Substitutions in an antibody Fv against a Rhizobiaceae flagellar protein

Target flagellar protein: MTGILNHLLGRSRRTLMAAAGAALMLAMPGAFAQDVTAPPAENAAANEVQQFCTNIADAARDQRYLLQRKELETLQASVDERIATLEKRRAEYEDWLKRRNDFLKQAELGLVDIYKTMKPDAAAGKLEMVRPEIAAAIVMKLPPRQSSLILSEMSDEKAAVLTNIISSASDPNTSKEPS

Starting Fv: VH: QVQLVQSGAEVKKPGSSVKVSCKASGYTISFFITHWVRQAPGQGLEWIGYIVPIVFLDEYNQKFKDKATITADESTNTAYMELSSLRSEDTAVYYCARMNRIDFYWGQGTLVTVSS VL: DIQMTQSPSTLSASVGDRVTITCSASSSVDYLHWYQQKPGKAPKLLIYTASNLASGVPARFSGSGSGTEFTLTISSLQPDDFATYYCHQTYGNTNTFGQGTKVEVK

Modelled complex:
């Protein structure tokens, strides 16, 4: 009992140590040291024993509250660390989105040149494997004849997706990406 | 700023393979064409091929189609070229480059020496 | 595929000379570029798309031509200009370099 209390008080509980220290050291029968003859002295000894037991119970409650507080502080530190990690990943994702959006506005010139001379059926097949926003950015930069030939070689579903993206990107009211 | 930093010089024996790295900084390699070019000692430039990760494209000069394999690792922003079945005539400086019709950025080159 | 032939292969010249290097393609090319290379260094872009001077390149360099015939001109050769020069074509997804022209001290 006493060893556990001392361990739980720790170094950060100096004010509690002052109160608990006296109770621990002196589980002494000195509180039962009798007054030789006076009845009030007998009542004083009984009161000292009762105060000693109450002091130990209060120290135990105080230690439980300190442990709960420390656990909450540890949890808060863990949550703060998780928040910092999430904020770092959010910043990385936002940087990626910006670079992707810059690409969507100005498709790489060399890449456009490659698709400009590619056979339309081959181009359609390759662009169907690409994310629709990237494929749309390429198709928007091609000569209209090449674009239409490529779209005609695509599946109806994928051609419709690209056409919708191209329409939205060329409309001033809907061409802006969310920030 | 745009930079391409290649791996160090290699000395290889005939019949072995080598993998040259090209780390890009200042841009995301996925969205651009990365070319590989070689130059044998005292010789001109030879185009080997390219990779464009975002659209899953690679192309090779027919001369190198069975010799070279070009790959990219988007997570490390690095392109690679592996040469197989090395012969003494594969001794050259190998360059990676980000090129289009107006923008040209070259790596510092990697000397691969193939000798017994 | 497109063959690129440079002429001459070697050129001896003095400082102040006007130097002309030609590049001939076996068929029409979309884009033609000129590079300068010094020993132990990566090629340096001089001219892109036949006639456009790259950033930081001296005005004495110029390019001209279209289709299958292209020319690099150095109006007044300087000591720093002794190097090897390459043309480079891009047509769709193919790339070809000329064999090079070495400009050396006369």
């Amino acid at each position: 009992m006493t060893g556990i209390l001392n361990h739980l008080l720790g170094r950060s509980r100096r004010t509690l140590m002052a109160a608990a220290g006296a109770a621990l050291m002196l589980a002494m029968p000195g509180a039962f040291a009798q007054d030789v003859t006076a009845p009030p002295a007998e009542n004083a000894a009984a009161n000292e024993v009762q105060q000693f037991c109450t002091n130990i119970a209060d120290a135990a409650r105080d230690q439980r509250y300190l442990l709960q507080r420390k656990e909450l502080e540890t949890l808060q530190a863990s949550v703060d660390e998780r928040i910092a990690t999430l904020e770092k990943r959010r910043a990385e994702y936002e940087d990626w989105l910006k670079r992707r959006n810059d690409f969507l506005k100005q498709a790489e010139l060399g890449l456009v040149d490659i698709y400009k001379t590619m056979k339309p059926d081959a181009a359609a097949g390759k662009l169907e494997m690409v994310r629709p926003e990237i494929a749309a950015a390429i198709v928007m930069k091609l000569p209209p004849r090449q674009s239409s030939l490529i779209l005609s070689e695509m599946s109806d579903e994928k051609a419709a997706v690209l056409t919708n993206i191209i329409s939205s990107a060329s409309d001033p009211n809907t061409s802006k990406e969310p920030s | 700023q745009v930079q391409l930093v290649q791996s160090g010089a290699e000395v290889k024996k005939p019949g072995s393979s080598v993998k040259v790295s090209c780390k890009a900084s200042g841009y995301t390699i996925s969205f651009f064409i990365t070319h590989w070019v070689r130059q044998a000692p005292g010789q001109g430039l030879e185009w080997i091929g390219y990779i464009v990760p975002i659209v899953f494209l690679d192309e090779y000069n027919q001369k190198f189609k069975d010799k070279a394999t070009i790959t990219a690792d988007e997570s490390t922003n690095t392109a690679y070229m592996e040469l197989s079945s090395l012969r003494s005539e594969d001794t050259a400086v190998y360059y990676c480059a980000r090129m289009n019709r107006i923008d040209f950025y070259w790596g510092q080159g990697t000397l691969v020496t193939v000798s017994s | 595929d497109i063959q690129m032939t440079q002429s001459p292969s070697t050129l001896s010249a003095s400082v102040g000379d006007r130097v002309t290097i030609t590049c001939s393609a076996s068929s029409s090319v979309d884009y033609l570029h000129w590079y300068q290379q010094k020993p132990g260094k990566a090629p340096k872009l001089l001219i892109y798309t036949a006639s456009n001077l790259a950033s930081g390149v001296p005005a004495r360099f110029s390019g001209s031509g279209s289709g299958t015939e292209f020319t690099l001109t150095i109006s007044s050769l300087q000591p720093d200009d002794f190097a090897t020069y390459y043309c480079h074509q891009t047509y769709g997804n193919t790339n070809t370099f000329g064999q090079g022209t070495k400009v050396e001290v006369k």

The site is mostly helical. The starting Fv covers target Phe103, Leu109, Leu111, Ile114, Val130 and Ile134, along with the charged Glu108, Asp113 and Lys126. Binder residues are marked heavy or light, and numbering is sequential along each chain. All structures and binding effects are computed, not measured, and may be mistaken. Each trial alters the parent, the best design so far.

1. Does light Tyr31→Phe compromise binding? Result: Yes, predicted binding is compromised. Both rings rest against target Asp113 from CDR-L1, so the contacts do not explain the loss. The hydroxyl may simply make a better neighbor for a carboxylate.

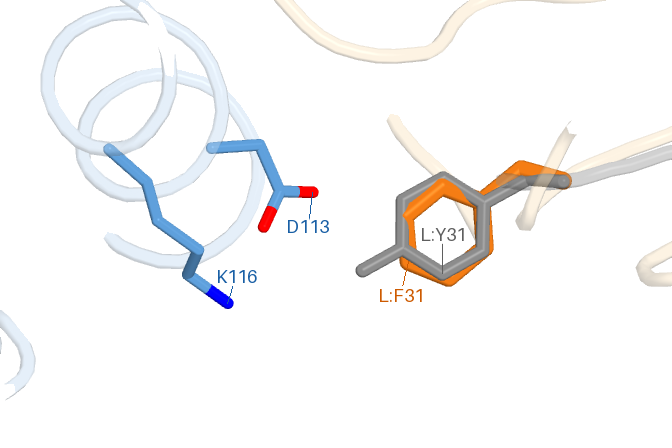
Light Tyr31→Phe beside target Asp113 and Lys116, with the old side chain gray, the new one orange and target residues blue. Here and below, any dashes link polar atoms that lie close in one sampled model; the text goes by what most predictions agree on, which may be fewer bonds.

2. Does heavy Val55→Pro leave affinity intact? Result: No, predicted affinity drops sharply. Valine in CDR-H2 touches target Leu111 and Val130, whereas the variant cannot be placed reliably. Proline restricts the backbone and may distort this loop.

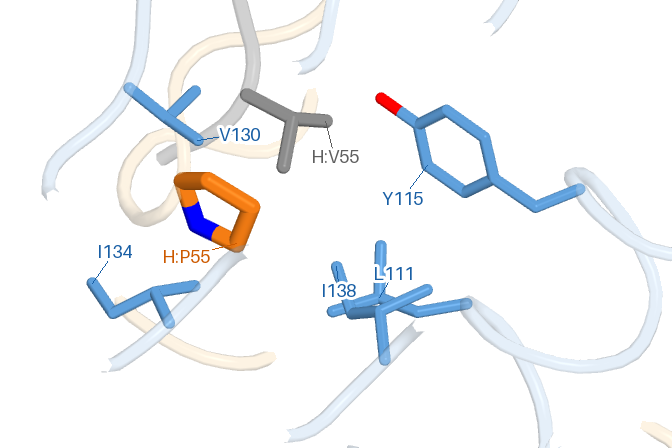
Heavy Val55→Pro with target Leu111, Tyr115, Val130, Ile134 and Ile138.

3. Is the binder improved by heavy Phe32→Tyr? Result: It appears so in the prediction, and the variant becomes the parent. This CDR-H1 ring changes partners from target Glu108 to Gln106. The added hydroxyl plausibly suits these polar surroundings while preserving aromatic packing.

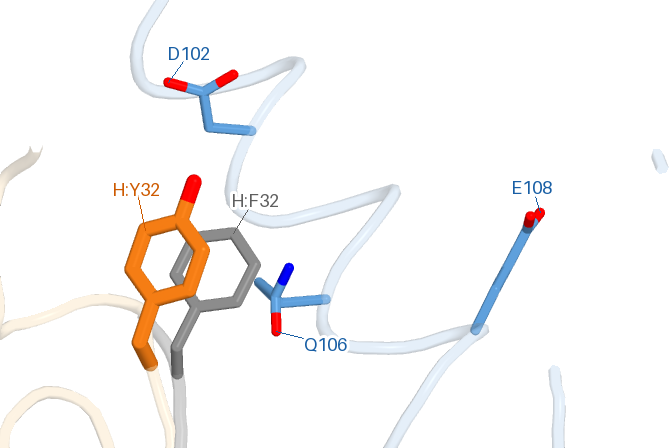
Heavy Phe32→Tyr with target Asp102, Gln106 and Glu108.

4. Does heavy Asn100→Leu give the target a stronger partner than the parent? Result: No, a much weaker one is predicted. Asparagine in CDR-H3 hydrogen-bonds to target Gln106 and touches Leu109. Leucine yields no dependable pose, perhaps because its side chain, though similar in size, cannot hydrogen-bond.

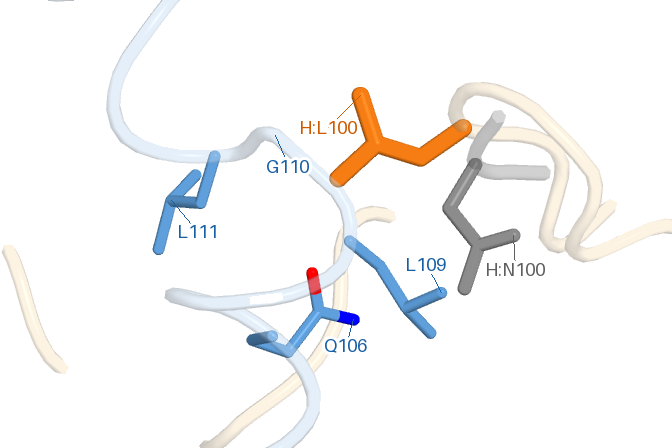
Heavy Asn100→Leu with target Gln106, Leu109, Gly110 and Leu111.

5. Does light Tyr91→Gly make a better or a worse binder? Result: Neither; predicted binding stays comparable, and the parent is kept. CDR-L3 loses its ring contact with target Thr117, and heavy Ile33 leaves target Ile114. Both contacts seem dispensable here.

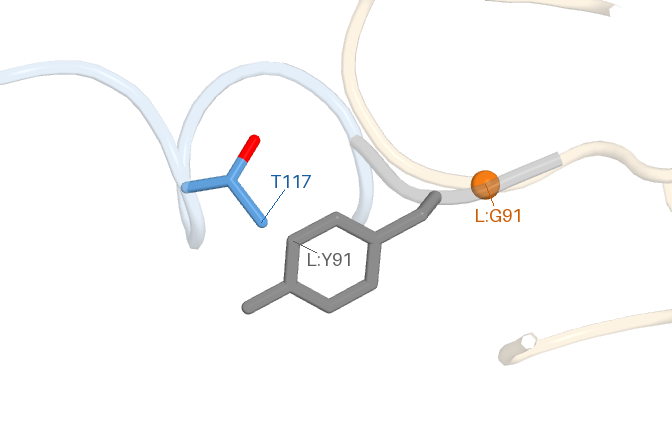
Light Tyr91→Gly with target Thr117.

6. After heavy Glu59→Asp, how well does the Fv bind? Result: It is expected to bind about as well as before, and glutamate stays. Glutamate only grazes target Lys126, so the shorter aspartate, which has no lasting contact, probably gives up little. Light Asn93 gains contact with target Ile114 without evident benefit.

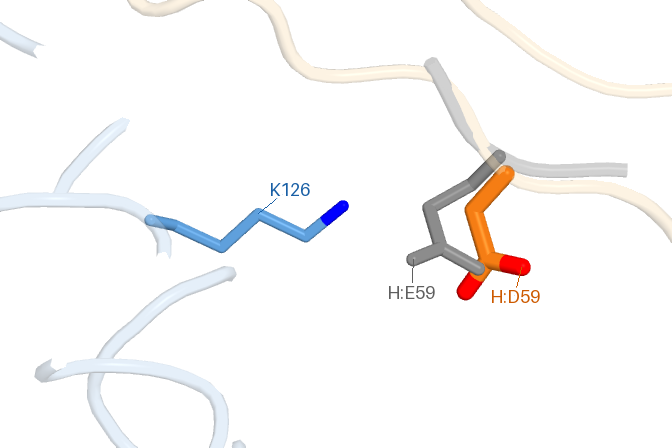
Heavy Glu59→Asp with target Lys126.

7. Does heavy Arg101→Phe compromise binding? Result: Yes, predicted binding is severely compromised. This CDR-H3 arginine forms a salt bridge with target Asp113, hydrogen-bonds to the Glu108 backbone, and holds Leu109 through packing and a backbone hydrogen bond. The variant's placement is uncertain, plausibly because phenylalanine offers neither charge nor side-chain hydrogen bonds.

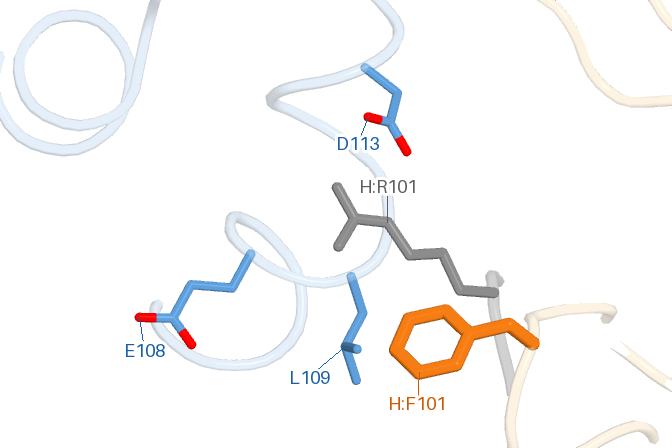
Heavy Arg101→Phe, laid onto the parent's pose, with target Glu108, Leu109 and Asp113.

8. Does heavy Ile33→Met leave affinity intact? Result: No, modelled affinity drops. Isoleucine in CDR-H1 meets target Gly110, Leu111 and Ile114; methionine keeps only Ile114. Heavy Val55 gains target Leu111, but heavy Tyr32 loses target Gln106. A compact, branched shape seems to fit better than a long, flexible one.

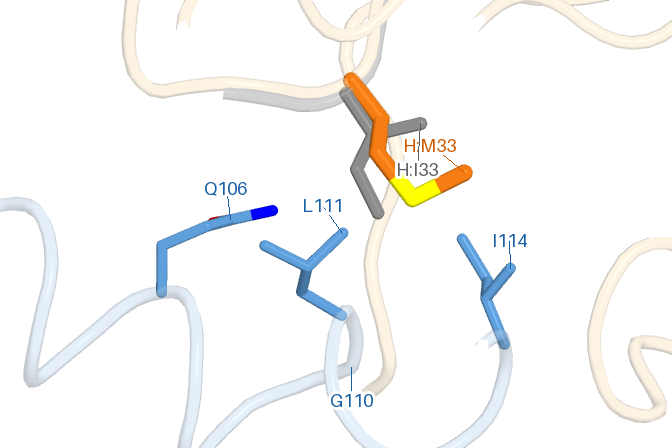
Heavy Ile33→Met with target Gln106, Gly110, Leu111 and Ile114.

9. Is the binder improved by heavy Tyr32→Lys? Result: It appears not; predicted binding worsens greatly. In place of ring packing on target Gln106, lysine hydrogen-bonds to that residue's backbone and forms a salt bridge with Glu108. Its loop neighbors also gain contacts, but heavy Phe31, Phe56 and Asn100 lose target Arg99, Val130 and Leu109, respectively. The new polar bonds apparently cannot repay the lost packing.

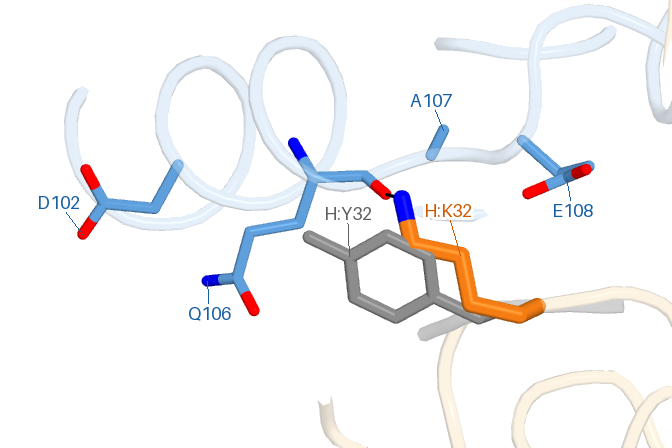
Heavy Tyr32→Lys with target Asp102, Gln106, Ala107 and Glu108.

10. Does heavy Tyr32→Arg give the target a stronger partner? Result: No, a far weaker one is predicted. Like lysine, arginine trades ring packing for bonds to the target Gln106 backbone and to Glu108. Heavy Phe31 again loses target Arg99, and CDR-H3 loses packing and a backbone hydrogen bond at target Leu109. Reaching Glu108 with a positive charge may pull nearby loops out of place.

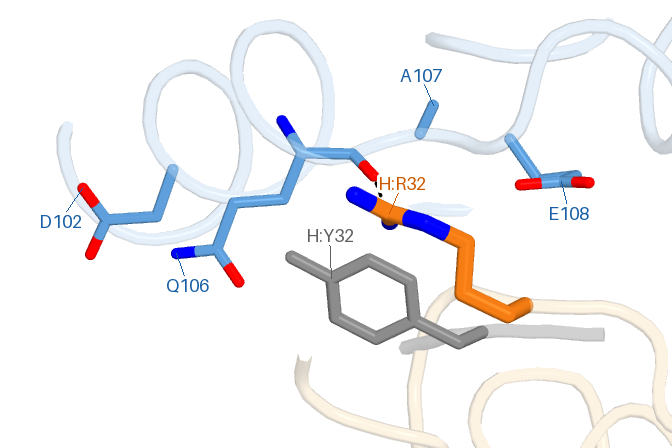
Heavy Tyr32→Arg with target Asp102, Gln106, Ala107 and Glu108.

11. Does heavy Arg101→Tyr make a better or a worse binder? Result: A much worse binder, by prediction. Arginine's network with target Glu108, Leu109 and Asp113 gives way to an unreliable pose. Tyrosine can donate a hydrogen bond yet fares poorly like phenylalanine, suggesting that charge and reach matter here.

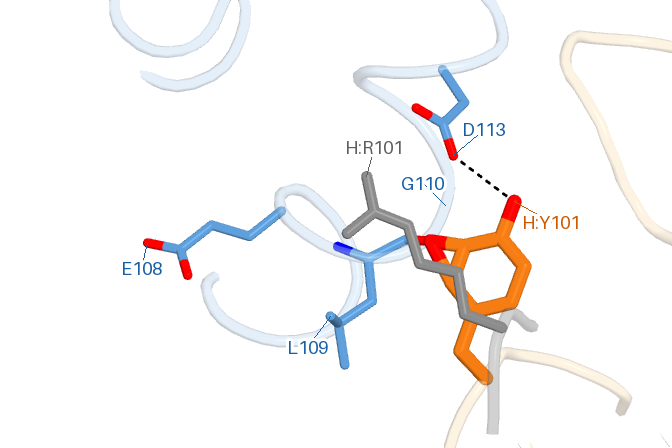
Heavy Arg101→Tyr with target Glu108, Leu109, Gly110 and Asp113.

12. After heavy Tyr50→Val, how well does the Fv bind? Result: It is expected to bind less well. The CDR-H2 tyrosine lies against target Ile114, while valine, probably too short, makes no consistent contact. Heavy Ile33 and Leu57 also lose target Ile114 and Met118, respectively. Light-chain gains, including a salt bridge from light Asp30 to target Lys116, do not compensate.

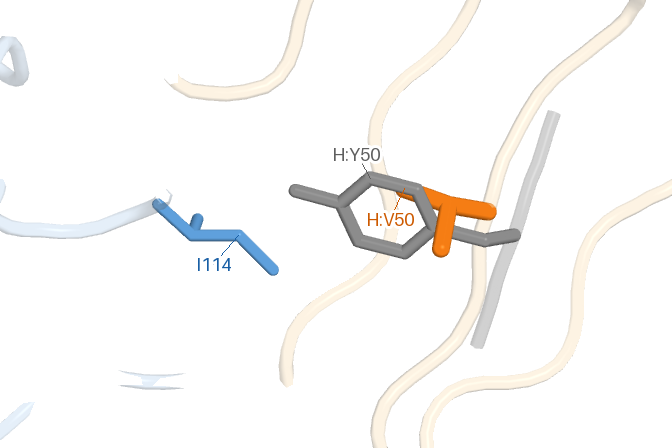
Heavy Tyr50→Val with target Ile114.

13. Does heavy Phe56→Tyr compromise binding? Result: No, predicted binding is intact, but with no gain the parent stays. Either ring in CDR-H2 sits against target Met129 and Val130, so the hydroxyl seems to be tolerated without contributing.

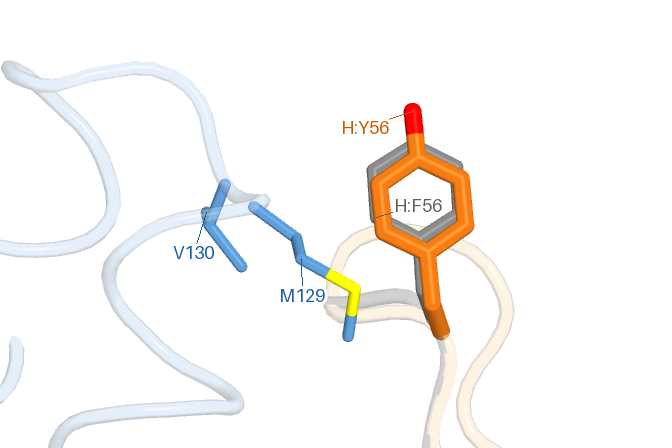
Heavy Phe56→Tyr with target Met129 and Val130.

14. Does heavy Phe31→Pro leave affinity intact? Result: Predicted affinity actually increases, and proline is carried forward. Phenylalanine touches target Arg99 and Phe103; proline keeps only Phe103. Heavy Val55 gains target Leu111, while heavy Phe56 and Leu57 lose target Val130 and Met118. These contacts do not explain the gain, though proline may stiffen CDR-H1 in a useful shape.

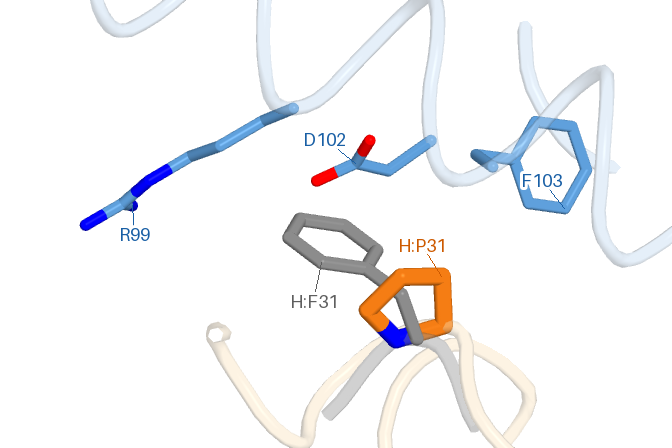
Heavy Phe31→Pro with target Arg99, Asp102 and Phe103.

15. Is the binder improved by light Gly92→Asn? Result: It appears not; computed binding worsens. Glycine in CDR-L3 brushes target Asp113, Ile114 and Thr117, and asparagine only Thr117. Light Asn93 gains packing and a hydrogen bond at target Ile114, but heavy Arg101 loses its bond to the target Glu108 backbone. Adding a side chain may disturb the fit nearby.

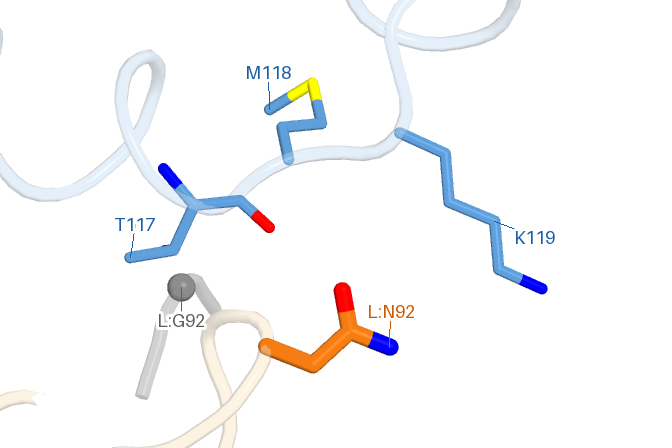
Light Gly92→Asn, with the parent laid onto the new pose, beside target Thr117, Met118 and Lys119.

16. Does heavy Ile54→Phe give the target a stronger partner? Result: Yes, a stronger partner is predicted, and it becomes the parent. The CDR-H2 ring keeps isoleucine's contacts with target Phe103 and Ile134 and adds Trp96, Arg99 and Arg100. Heavy Thr28 and Pro31 also reach target Arg99, although some packing elsewhere is lost. The larger ring probably fills space along the helix that isoleucine leaves open.

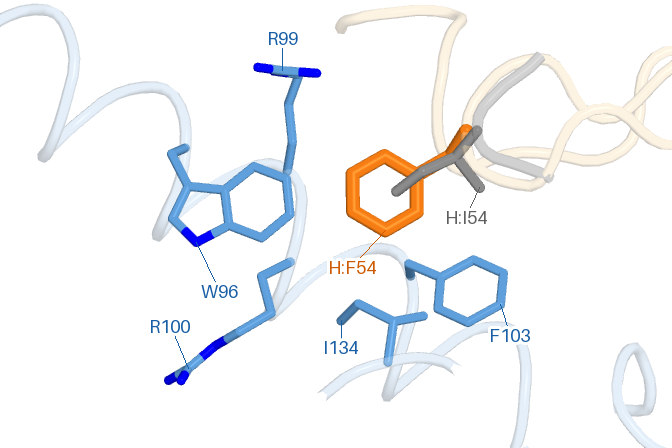
Heavy Ile54→Phe with target Trp96, Arg99, Arg100, Phe103 and Ile134.

17. Does heavy Leu57→Phe make a better or a worse binder? Result: A far worse binder is predicted. This CDR-H2 position keeps target Tyr115 and Lys126 but exchanges Ile114 for Leu111 and Val130. The pose shifts, and CDR-H1 loses contacts with target Arg99 and Asp102. The ring may be too bulky to fit without displacing the Fv.

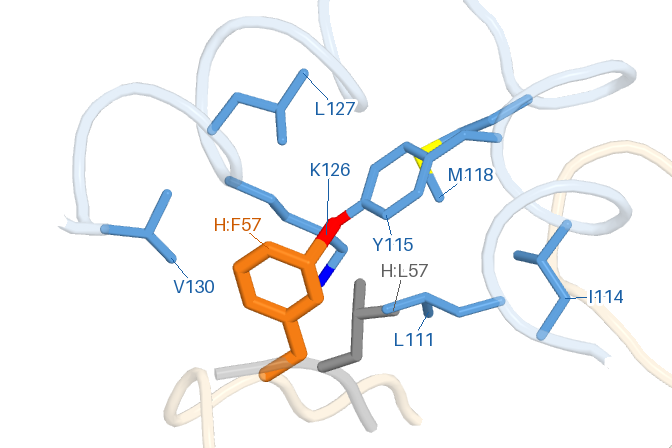
Heavy Leu57→Phe with target Leu111, Ile114, Tyr115, Lys126 and Val130.

The best design carries heavy Phe31→Pro, Phe32→Tyr and Ile54→Phe. It is predicted to bind far better than the starting Fv, and its interface is modelled with confidence.

Final Fv: VH: QVQLVQSGAEVKKPGSSVKVSCKASGYTISPYITHWVRQAPGQGLEWIGYIVPFVFLDEYNQKFKDKATITADESTNTAYMELSSLRSEDTAVYYCARMNRIDFYWGQGTLVTVSS VL: DIQMTQSPSTLSASVGDRVTITCSASSSVDYLHWYQQKPGKAPKLLIYTASNLASGVPARFSGSGSGTEFTLTISSLQPDDFATYYCHQTYGNTNTFGQGTKVEVK

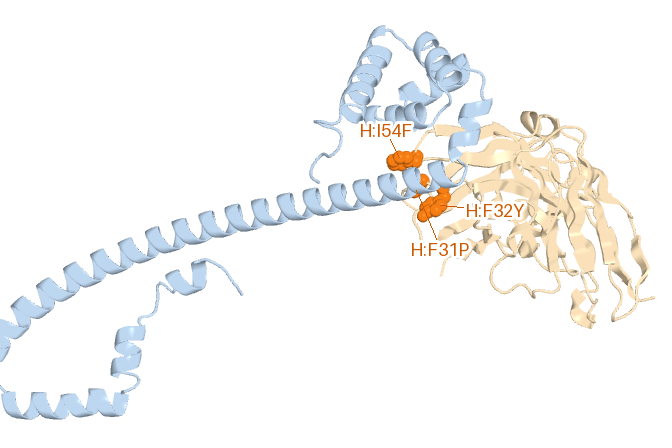
The whole final complex, with the target pale blue, the binder pale orange and the substituted side chains as orange spheres.

The predictions favor an interface carried mainly by the heavy chain. In CDR-H2, they favor phenylalanine at heavy 54 against target Trp96, Phe103 and Ile134, tyrosine at heavy 50 against target Ile114, valine at heavy 55, either tested ring at heavy 56, and leucine at heavy 57. In CDR-H1, they favor proline at heavy 31, tyrosine at heavy 32 beside target Asp102 and Gln106, and branched isoleucine at heavy 33. The preferred polar anchors are heavy Asn100 for target Gln106, and heavy Arg101 with light Tyr31 for target Asp113. Heavy 59 and light 91 tolerate the smaller residues tried.

The predictions disfavor replacing the CDR-H3 anchors with hydrophobic or aromatic side chains, or putting a positive charge at heavy 32, even when it forms a salt bridge. They also weigh against methionine at heavy 33, valine at heavy 50, proline at heavy 55, phenylalanine at heavy 57 or light 31, and asparagine in place of light Gly92.